Design review of a minibinder against a YceI family protein

The starting design is a 66-residue minibinder with two helices, the second of which lies across several strands and an adjoining loop of a YceI family protein from the Terrabacteria group. All structures and binding outcomes described here are predictions, with no experimental measurement behind them.

Target sequence: MGGTLLIVATIPCATTRRIALSTSTTTQIGVPAAGTYGIDASHSHVGFKVRHLVVGKTRGRFTEVDVTAVVAEDPTASTLEVTVPLASVDTRDVGRDEHLRSADFFDVEKHPNMTFRSTAVTPVGGDRWDVAGELTVRGVTRPLTLHASFEGGVSDPWGNDRAAFTATAELDRESFGLTWNQALETGGVLVGKKIDIEIEAELVRAKA

Starting design: SLAAEIREFKKVLRKLRALIREFERLLRRGIGNRRRNRRLYRIYKRYYDEVAAELAAVEARLAREQ

This is the structural model for those sequences.
Amino acid sequence: MGGTLLIVATIPCATTRRIALSTSTTTQIGVPAAGTYGIDASHSHVGFKVRHLVVGKTRGRFTEVDVTAVVAEDPTASTLEVTVPLASVDTRDVGRDEHLRSADFFDVEKHPNMTFRSTAVTPVGGDRWDVAGELTVRGVTRPLTLHASFEGGVSDPWGNDRAAFTATAELDRESFGLTWNQALETGGVLVGKKIDIEIEAELVRAKA
Amino acid sequence: SLAAEIREFKKVLRKLRALIREFERLLRRGIGNRRRNRRLYRIYKRYYDEVAAELAAVEARLAREQ
């Protein structure tokens, strides 16, 4: 049971409509307002984590992402489409990133994008939602469920309605044919099969 | 006018500061969903910083025109 924090907003000042600076702020809990949403990629994070079998973990992210989310009046009728340019992979290691882009792994020249298309949106209690869908990576499509939490709706000072989400998922990279262990260092570090996906997203509602 | 814009920016900053203080209180007391409150706190802090930067730019413009 999420707490109900309702902050009553003042009416936006009409004289600043052109600048779009609003004195109105709101926090919405529950479900986001119906509409079509894109992503503010610069304030979002599409992250992943891979455990090494012997040592530590490798973390990375994709710095580019496109989202079309349609929030329906009945939230279970909502849809989500995500496109991630694979060339935007960033593990803070230039050699590793170049290898991940190569034909040995993502093969971005032939498969520039990873895509997700939802097939079902299911409430699982409180502000949590399961978004089942199909993830395509390197030409291979497998089911994946995103475990999402709606963190709240926000009217920003510039007149945009935003919906904040977090999401997690797990996948087996070998089910996508990503079986190469690409340790470039001596010693051939083995990378585990399980990939943890960790997402923080700010979605922005399209205006009519 | 620039003076009117500055008044509006300051009004927005007062509202954002109040929101930030409320989320600080919720987080300190452990009220509600902690993860959600921390996320919203960070979002409102960011808005505060962005509006404050815009206000500083408008104030600098007013000073030059005087």
């Amino acid at each position: 049971m999420g707490g109900t924090l309702l902050i009553v907003a003042t009416i936006p000042c009409a004289t600043t409509r052109r600048i779009a600076l609003s004195t109105s702020t709101t926090t919405q809990i529950g479900v986001p307002a119906a509409g079509t949403y894109g992503i503010d990629a610069s304030h979002s994070h599409v992250g992943f984590k891979v455990r090494h079998l012997v040592v530590g973990k490798t973390r990375g992210r994709f710095t580019e992402v496109d989202v079309t989310a349609v929030v329906a009046e009945d939230p279970t009728a909502s849809t989500l489409e995500v496109t991630v340019p694979l060339a935007s992979v960033d593990t803070r290691d230039v050699g590793r990133d170049e290898h991940l882009r190569s034909a040995d792994f993502f093969d971005v020249e032939k498969h520039p994008n990873m895509t997700f298309r939802s097939t079902a949106v299911t409430p699982v209690g409180g502000d949590r939602w399961d978004v089942a869908g199909e993830l395509t990576v390197r030409g291979v499509t497998r089911p994946l469920t995103l475990h999402a939490s709606f963190e709240g709706g926000v009217s920003d000072p510039w007149g945009n309605d935003r919906a904040a989400f977090t999401a997690t998922a797990e996948l087996d990279r070998e089910s996508f044919g990503l079986t190469w262990n690409q340790a470039l260092e001596t010693g051939g570090v083995l990378v585990g099969k399980k990939i943890d996906i960790e997402i923080e997203a700010e979605l922005v509602r399209a205006k009519a | 006018s620039l003076a009117a814009e500055i008044r509006e920016f300051k009004k927005v900053l007062r509202k954002l500061r109040a929101l930030i203080r409320e989320f600080e209180r919720l987080l300190r007391r452990g009220i509600g969903n902690r993860r959600r409150n921390r996320r919203l706190y960070r979002i409102y802090k960011r808005y505060y910083d962005e509006v404050a930067a815009e206000l500083a730019a408008v104030e600098a413009r007013l000073a030059r025109e005087q």

One end of the interface is polar. The binder's Arg35, Arg36 and Arg39 meet an acidic patch formed by target Asp127, Glu151 and Glu200, while binder Ile43 and Arg46 reach target Glu202. Farther along, binder Tyr44, Tyr47, Glu50, Val51 and Glu54 cover the target's stretch from Val154 to Trp158. Each mutant is made from and compared with the baseline, the best design up to that point.

Mutant 1. Asparagine goes in place of binder Arg36, which forms a salt bridge with target Asp127 and rests against Glu151. The substitution is predicted to destabilize the complex and is dropped. No reliable pose emerges, but a short, neutral amide probably cannot replace arginine's reach and charge between these acidic residues.

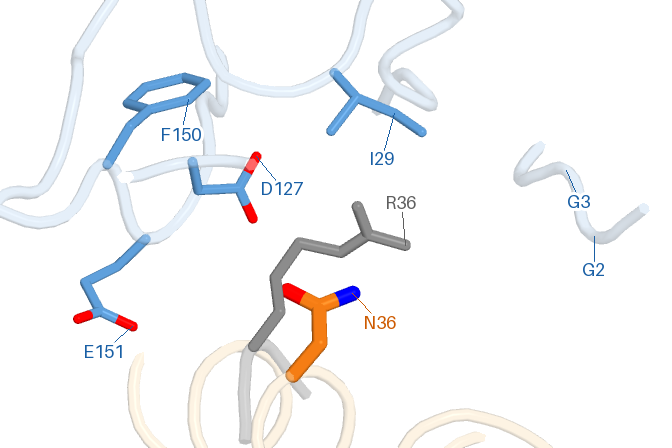
Asparagine in place of binder Arg36 near target Asp127, Phe150 and Glu151, with the old side chain gray, the new one orange and target residues blue. The close-ups each come from a single predicted structure, whose polar contacts are dashed; the description keeps to bonds found in a majority of the models.

Mutant 2. This mutant has glutamate in place of binder Tyr47, whose ring lies against target Val154, Asp156, Pro157 and Trp158. It is expected to reduce affinity sharply, so tyrosine stays. The binder cannot be placed with confidence. Glutamate likely gives up a broad packing surface while bringing negative charge close to target Asp156.

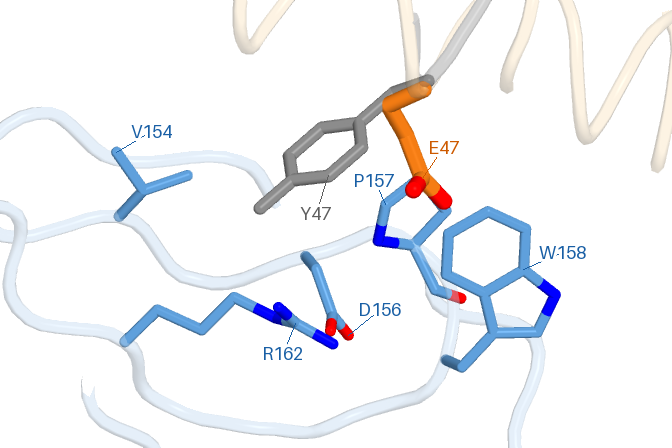
Glutamate in place of binder Tyr47, overlaid on the earlier pose, with target Val154, Asp156, Pro157 and Trp158.

Mutant 3. Asparagine stands in place of binder Arg35, which hydrogen-bonds to target Ser149 and Thr166 and pairs with Glu151. Predicted affinity is about the same, and the baseline holds. Asn35 finds no lasting partner and the pose shifts. Binder Arg36 gains a salt bridge to target Glu151 and a hydrogen bond to the Phe150 backbone, while binder Arg39 trades its bond to the target's Ala201 backbone for packing against Thr166. The neighboring arginines may be making up for the loss.

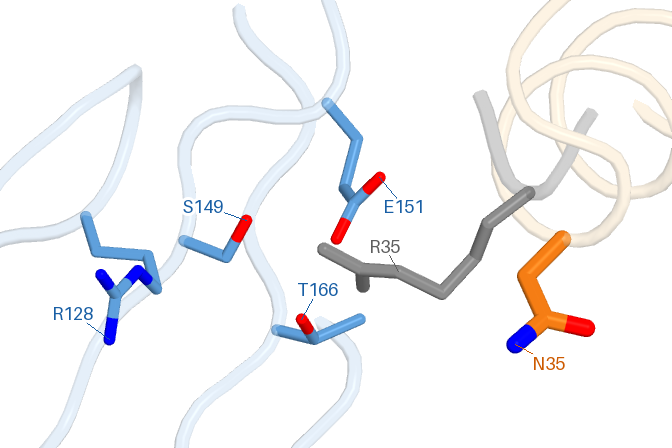
Asparagine in place of binder Arg35, with target Ser149, Glu151 and Thr166.

Mutant 4. Glutamine, a longer amide, is tried in place of the same Arg35, the partner of target Ser149, Glu151 and Thr166. The substitution is computed to be roughly neutral and is not kept. Gln35 makes no steady contact, and in a shifted pose binder Leu16 meets target Leu21. Both amides suggest that Arg35 is dispensable despite its polar bonds.

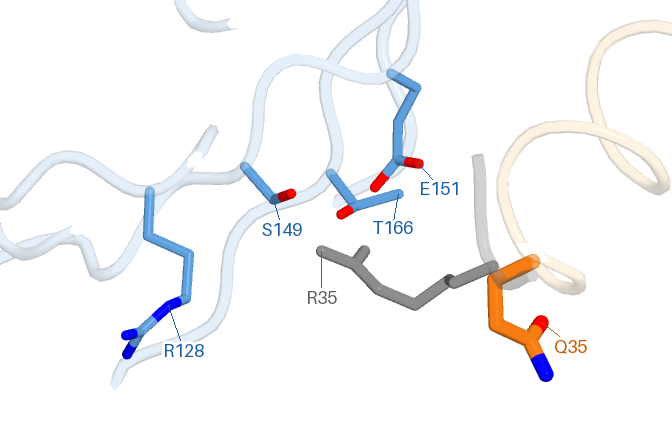
Glutamine in place of binder Arg35, with target Ser149, Glu151 and Thr166.

Mutant 5. Methionine goes in place of binder Glu54, which both hydrogen-bonds to and leans on target Trp158. The result is computed to be unfavorable, and glutamate remains. Without a trustworthy pose the cause is uncertain, though methionine is a poor hydrogen-bond acceptor and its nonpolar surface may not repay the lost bond.

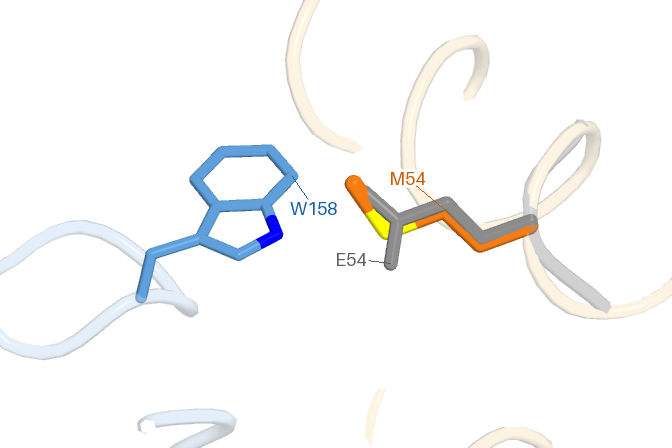
Methionine in place of binder Glu54, overlaid on the earlier pose beside target Trp158.

Mutant 6. The first helix receives glutamine in place of Glu8, a binder residue with no steady target contact. This is expected to enhance affinity, and the mutant becomes the baseline. Gln8 has no regular partner either, although binder Leu16 now touches target Pro157. Removing a negative charge may suit an acidic target surface, but contacts at position 8 do not explain the gain.

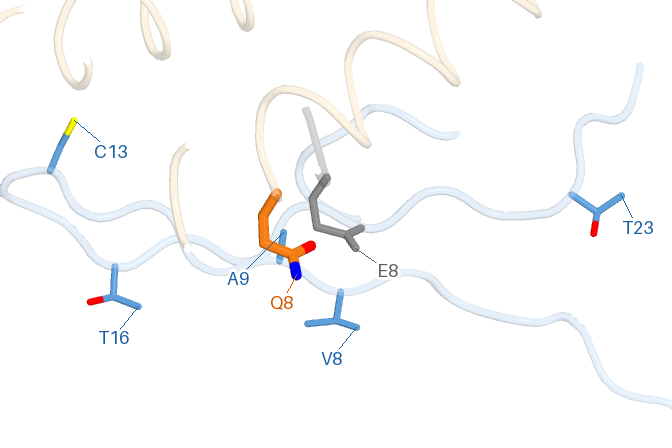
Glutamine in place of binder Glu8, with target Val8, Ala9, Cys13, Thr16 and Thr23.

Mutant 7. Phenylalanine in place of binder Tyr47 removes the hydroxyl from the ring that contacts target Val154, Asp156, Pro157 and Trp158. The substitution is predicted to stabilize the complex greatly and is carried forward. Phe47 keeps the first three partners and touches target Arg162 instead of Trp158, while binder Leu16 leaves target Pro157. The site appears to prefer a plain aromatic ring, perhaps because a hydroxyl must shed water there without gaining a good hydrogen bond.

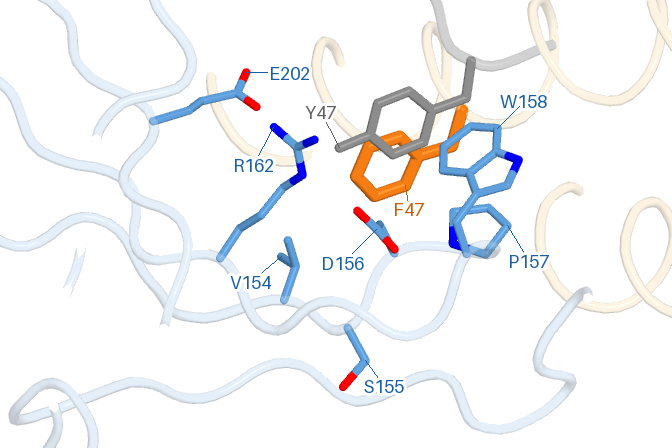
Phenylalanine in place of binder Tyr47, with target Val154, Asp156, Pro157, Trp158 and Arg162.

Mutant 8. The binder takes glutamine in place of Arg42, which forms a salt bridge with target Glu200, and lysine in place of Ile43, which rests on target Glu202. Together they are computed to be strongly unfavorable, and neither is kept. The pose is too uncertain to show contacts. The cause could be the lost charge pair, the loss of isoleucine's compact packing, or both.

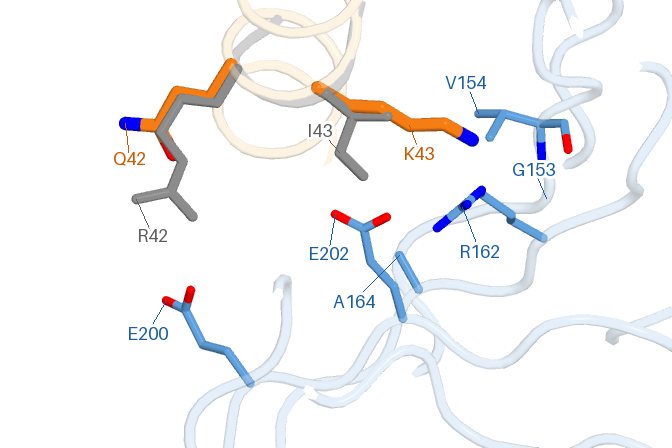
Glutamine and lysine in place of binder Arg42 and Ile43, overlaid on the earlier pose, with target Arg162, Glu200 and Glu202.

Mutant 9. Glutamine in place of binder Glu5, which has no regular target partner, accompanies serine in place of Phe47, which sits against target Val154, Asp156, Pro157 and Arg162. A large reduction in affinity is expected, so the baseline stands. No dependable pose is found. Loss of the ring is the likelier cause, given mutant 2, although the two substitutions are not tested separately.

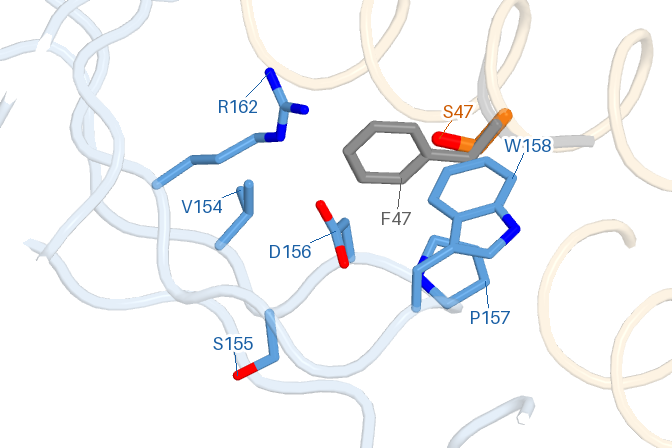
Serine in place of binder Phe47, overlaid on the earlier pose, with target Val154, Asp156, Pro157 and Arg162.

Mutant 10. The binder carries methionine in place of Arg39 and glutamate in place of Arg61. In the baseline, Arg39 pairs with target Glu151, lies against it and Ala164, and hydrogen-bonds to the backbone of Phe165 and Ala201; Arg61 has no steady contact. The pair is predicted to stabilize the complex, and both join the baseline. Met39 lies over target Glu151, Ala164, Phe165 and Glu200, while Glu61 stays free. As the pose shifts, binder Val12 reaches target Pro157, binder Arg35 settles against target Thr166, and binder Arg36 bonds to the target's Glu151 backbone. A flexible nonpolar chain may fit this strand surface well, but the credit cannot be divided between the substitutions.

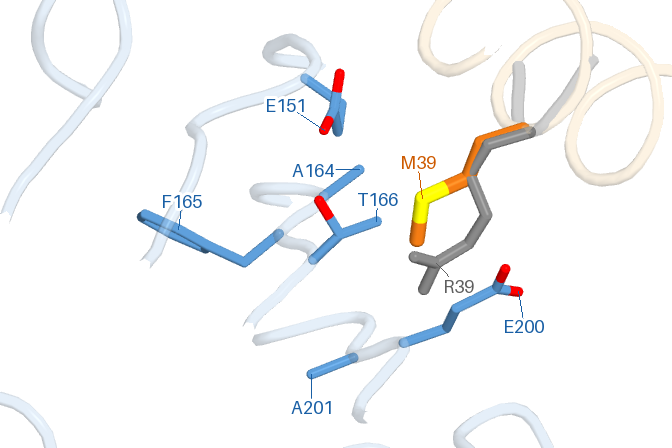
Methionine in place of binder Arg39, with the old binder overlaid on the new pose beside target Glu151, Ala164, Phe165 and Glu200.

Mutant 11. Glutamate goes in place of binder Arg36, the partner of target Asp127 and Glu151, and leucine in place of binder Tyr44, which touches target Val154. The combination is predicted to destabilize the complex severely and is discarded. In a shifted pose, Glu36 still touches target Glu151, with a backbone hydrogen bond, but its charge sits near both acidic side chains. Leu44 makes no lasting contact. Repulsion is a plausible cause, in keeping with mutant 1's hint that position 36 needs positive charge, and lost packing may add to it.

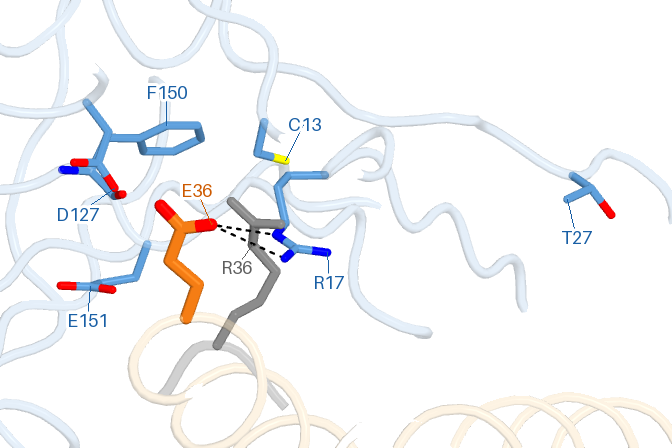
Glutamate in place of binder Arg36, with target Asp127, Phe150 and Glu151.

Mutant 12. Histidine stands in place of binder Leu40, which only grazes target Thr27, Glu151 and Val154, and isoleucine in place of binder Phe47, which now contacts target Val154, Asp156, Pro157, Trp158 and Arg162. This mutant is computed to be highly unfavorable and is set aside. The binder moves, and His40 bonds to the target's Glu151 backbone, but Ile47 retains only target Asp156 and Pro157. Binder Phe9, Arg36 and Ile43 gain interactions with target Ile19, Glu151 and Val154, respectively. A branched aliphatic chain probably covers too little of the ring's site, though histidine may share the blame.

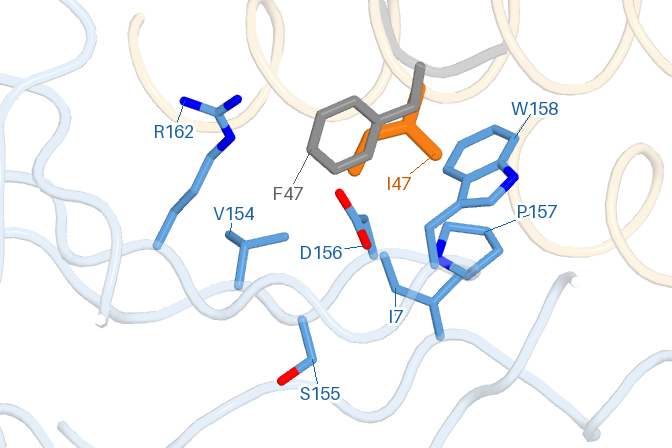
Isoleucine in place of binder Phe47, with target Val154, Asp156, Pro157, Trp158 and Arg162.

Mutant 13. Asparagine in place of Gln8 and alanine in place of Glu65 alter two binder residues without steady target contacts. Little change in affinity is expected, and neither is adopted. Asn8 hydrogen-bonds to the backbone of target Leu21, Ala65 remains free, and binder Arg36 adds a salt bridge to target Glu151. These added polar contacts seem to bring little net benefit.

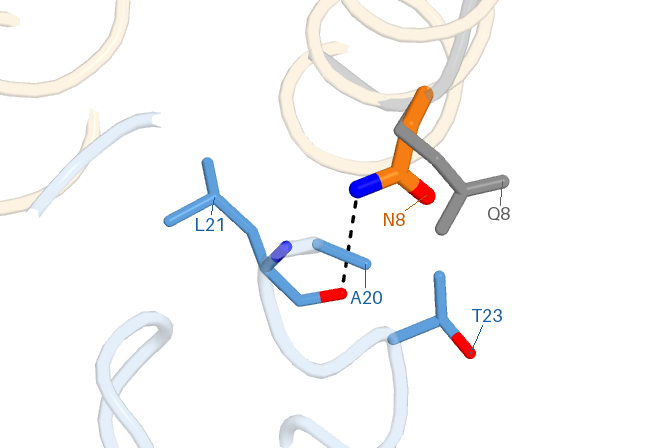
Asparagine in place of binder Gln8, with the old binder overlaid on the new pose beside target Ala20, Leu21 and Thr23.

Mutant 14. The binder has lysine in place of Phe9 and glutamine in place of Glu65, neither of which regularly touches the target. The complex is predicted to be about as stable as before, leaving the baseline unchanged. The new side chains also lack partners, which may explain the tolerance. The pose shifts, with binder Arg36 pairing with target Glu151 and binder Glu54 resting on target Trp158.

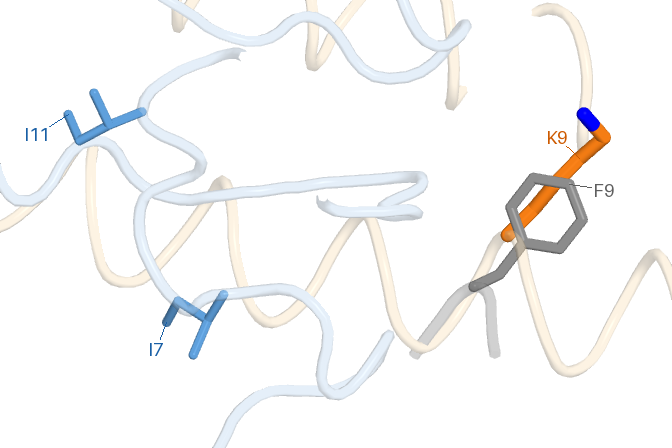
Lysine in place of binder Phe9, with target Ile7 and Ile11.

Mutant 15. Phenylalanine in place of binder Leu2, which has no lasting contact, comes with glutamate in place of Tyr44, which rests on target Val154. The pair is computed to be about neutral and is not retained. Phe2 stays free, and in a shifted pose Glu44 only brushes target Thr25, Thr26 and Val154, while binder Arg36 again pairs with target Glu151. Tyr44 thus looks replaceable, which points toward Glu36 as the main problem in mutant 11.

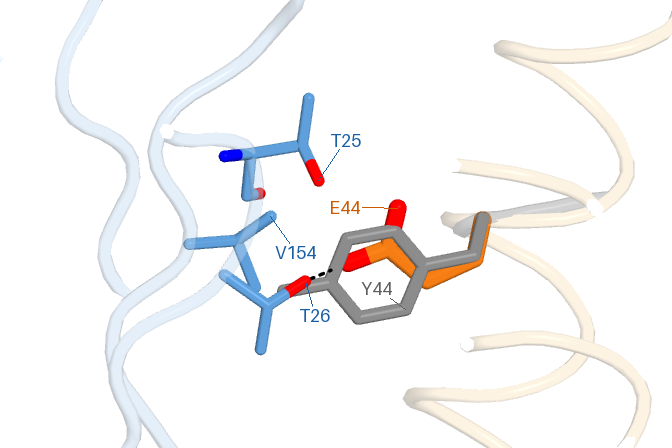
Glutamate in place of binder Tyr44, with the old binder overlaid on the new pose beside target Thr25, Thr26 and Val154.

Mutant 16. Asparagine goes in place of binder Arg42, the salt-bridge partner of target Glu200. Expected affinity hardly moves, so arginine stays. Asn42 has no steady contact, but binder Lys15 bonds to the target's Thr23 backbone, binder Leu16 meets target Thr25, and binder Arg36 pairs with target Glu151. The bridge to Glu200 appears optional, making Lys43 the stronger suspect in mutant 8, although that mutant has a different amide and baseline.

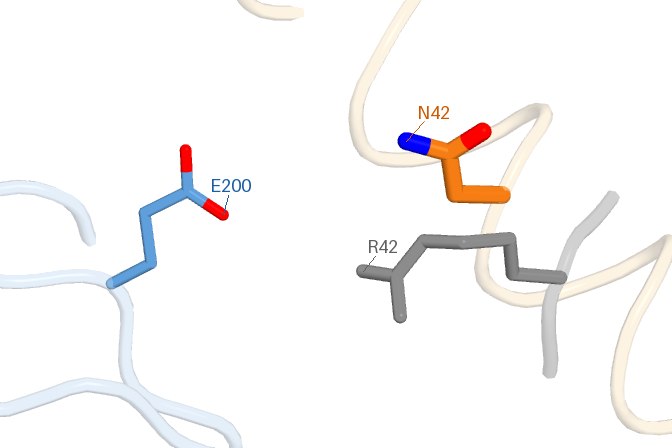
Asparagine in place of binder Arg42, with target Glu200.

The best design overall is mutant 10, which carries glutamine in place of Glu8, methionine in place of Arg39, phenylalanine in place of Tyr47 and glutamate in place of Arg61. Together these are expected to enhance affinity greatly over the start, and the interface is modelled with confidence.

Final design: SLAAEIRQFKKVLRKLRALIREFERLLRRGIGNRRRNRMLYRIYKRFYDEVAAELAAVEAELAREQ

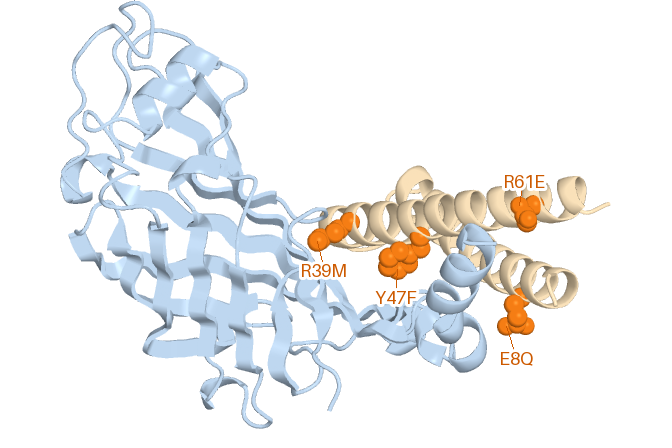
The whole final complex, with the target pale blue, the binder pale orange and the side chains that differ from the start shown as orange spheres.

The predictions favor a helix anchored at two sites. Binder position 47 does best with phenylalanine, spread across target Val154, Asp156, Pro157, Trp158 and Arg162. Binder position 36 does best with arginine, long and positive, beside target Asp127 and Glu151. Between them, paired substitutions suggest methionine at 39 over target Ala164 and Phe165, and isoleucine at 43 against target Glu202. A neutral amide is preferred to glutamate at binder position 8, while positions 35, 42 and 44 tolerate some polar replacements despite their modelled contacts.

The predictions argue against glutamate at binder position 47, asparagine at 36 and methionine at 54, even though Glu54 has no steady contact in the final complex. With less certainty, because each comes with a second substitution, they also disfavor serine or isoleucine at 47, negative charge at 36 and lysine at 43.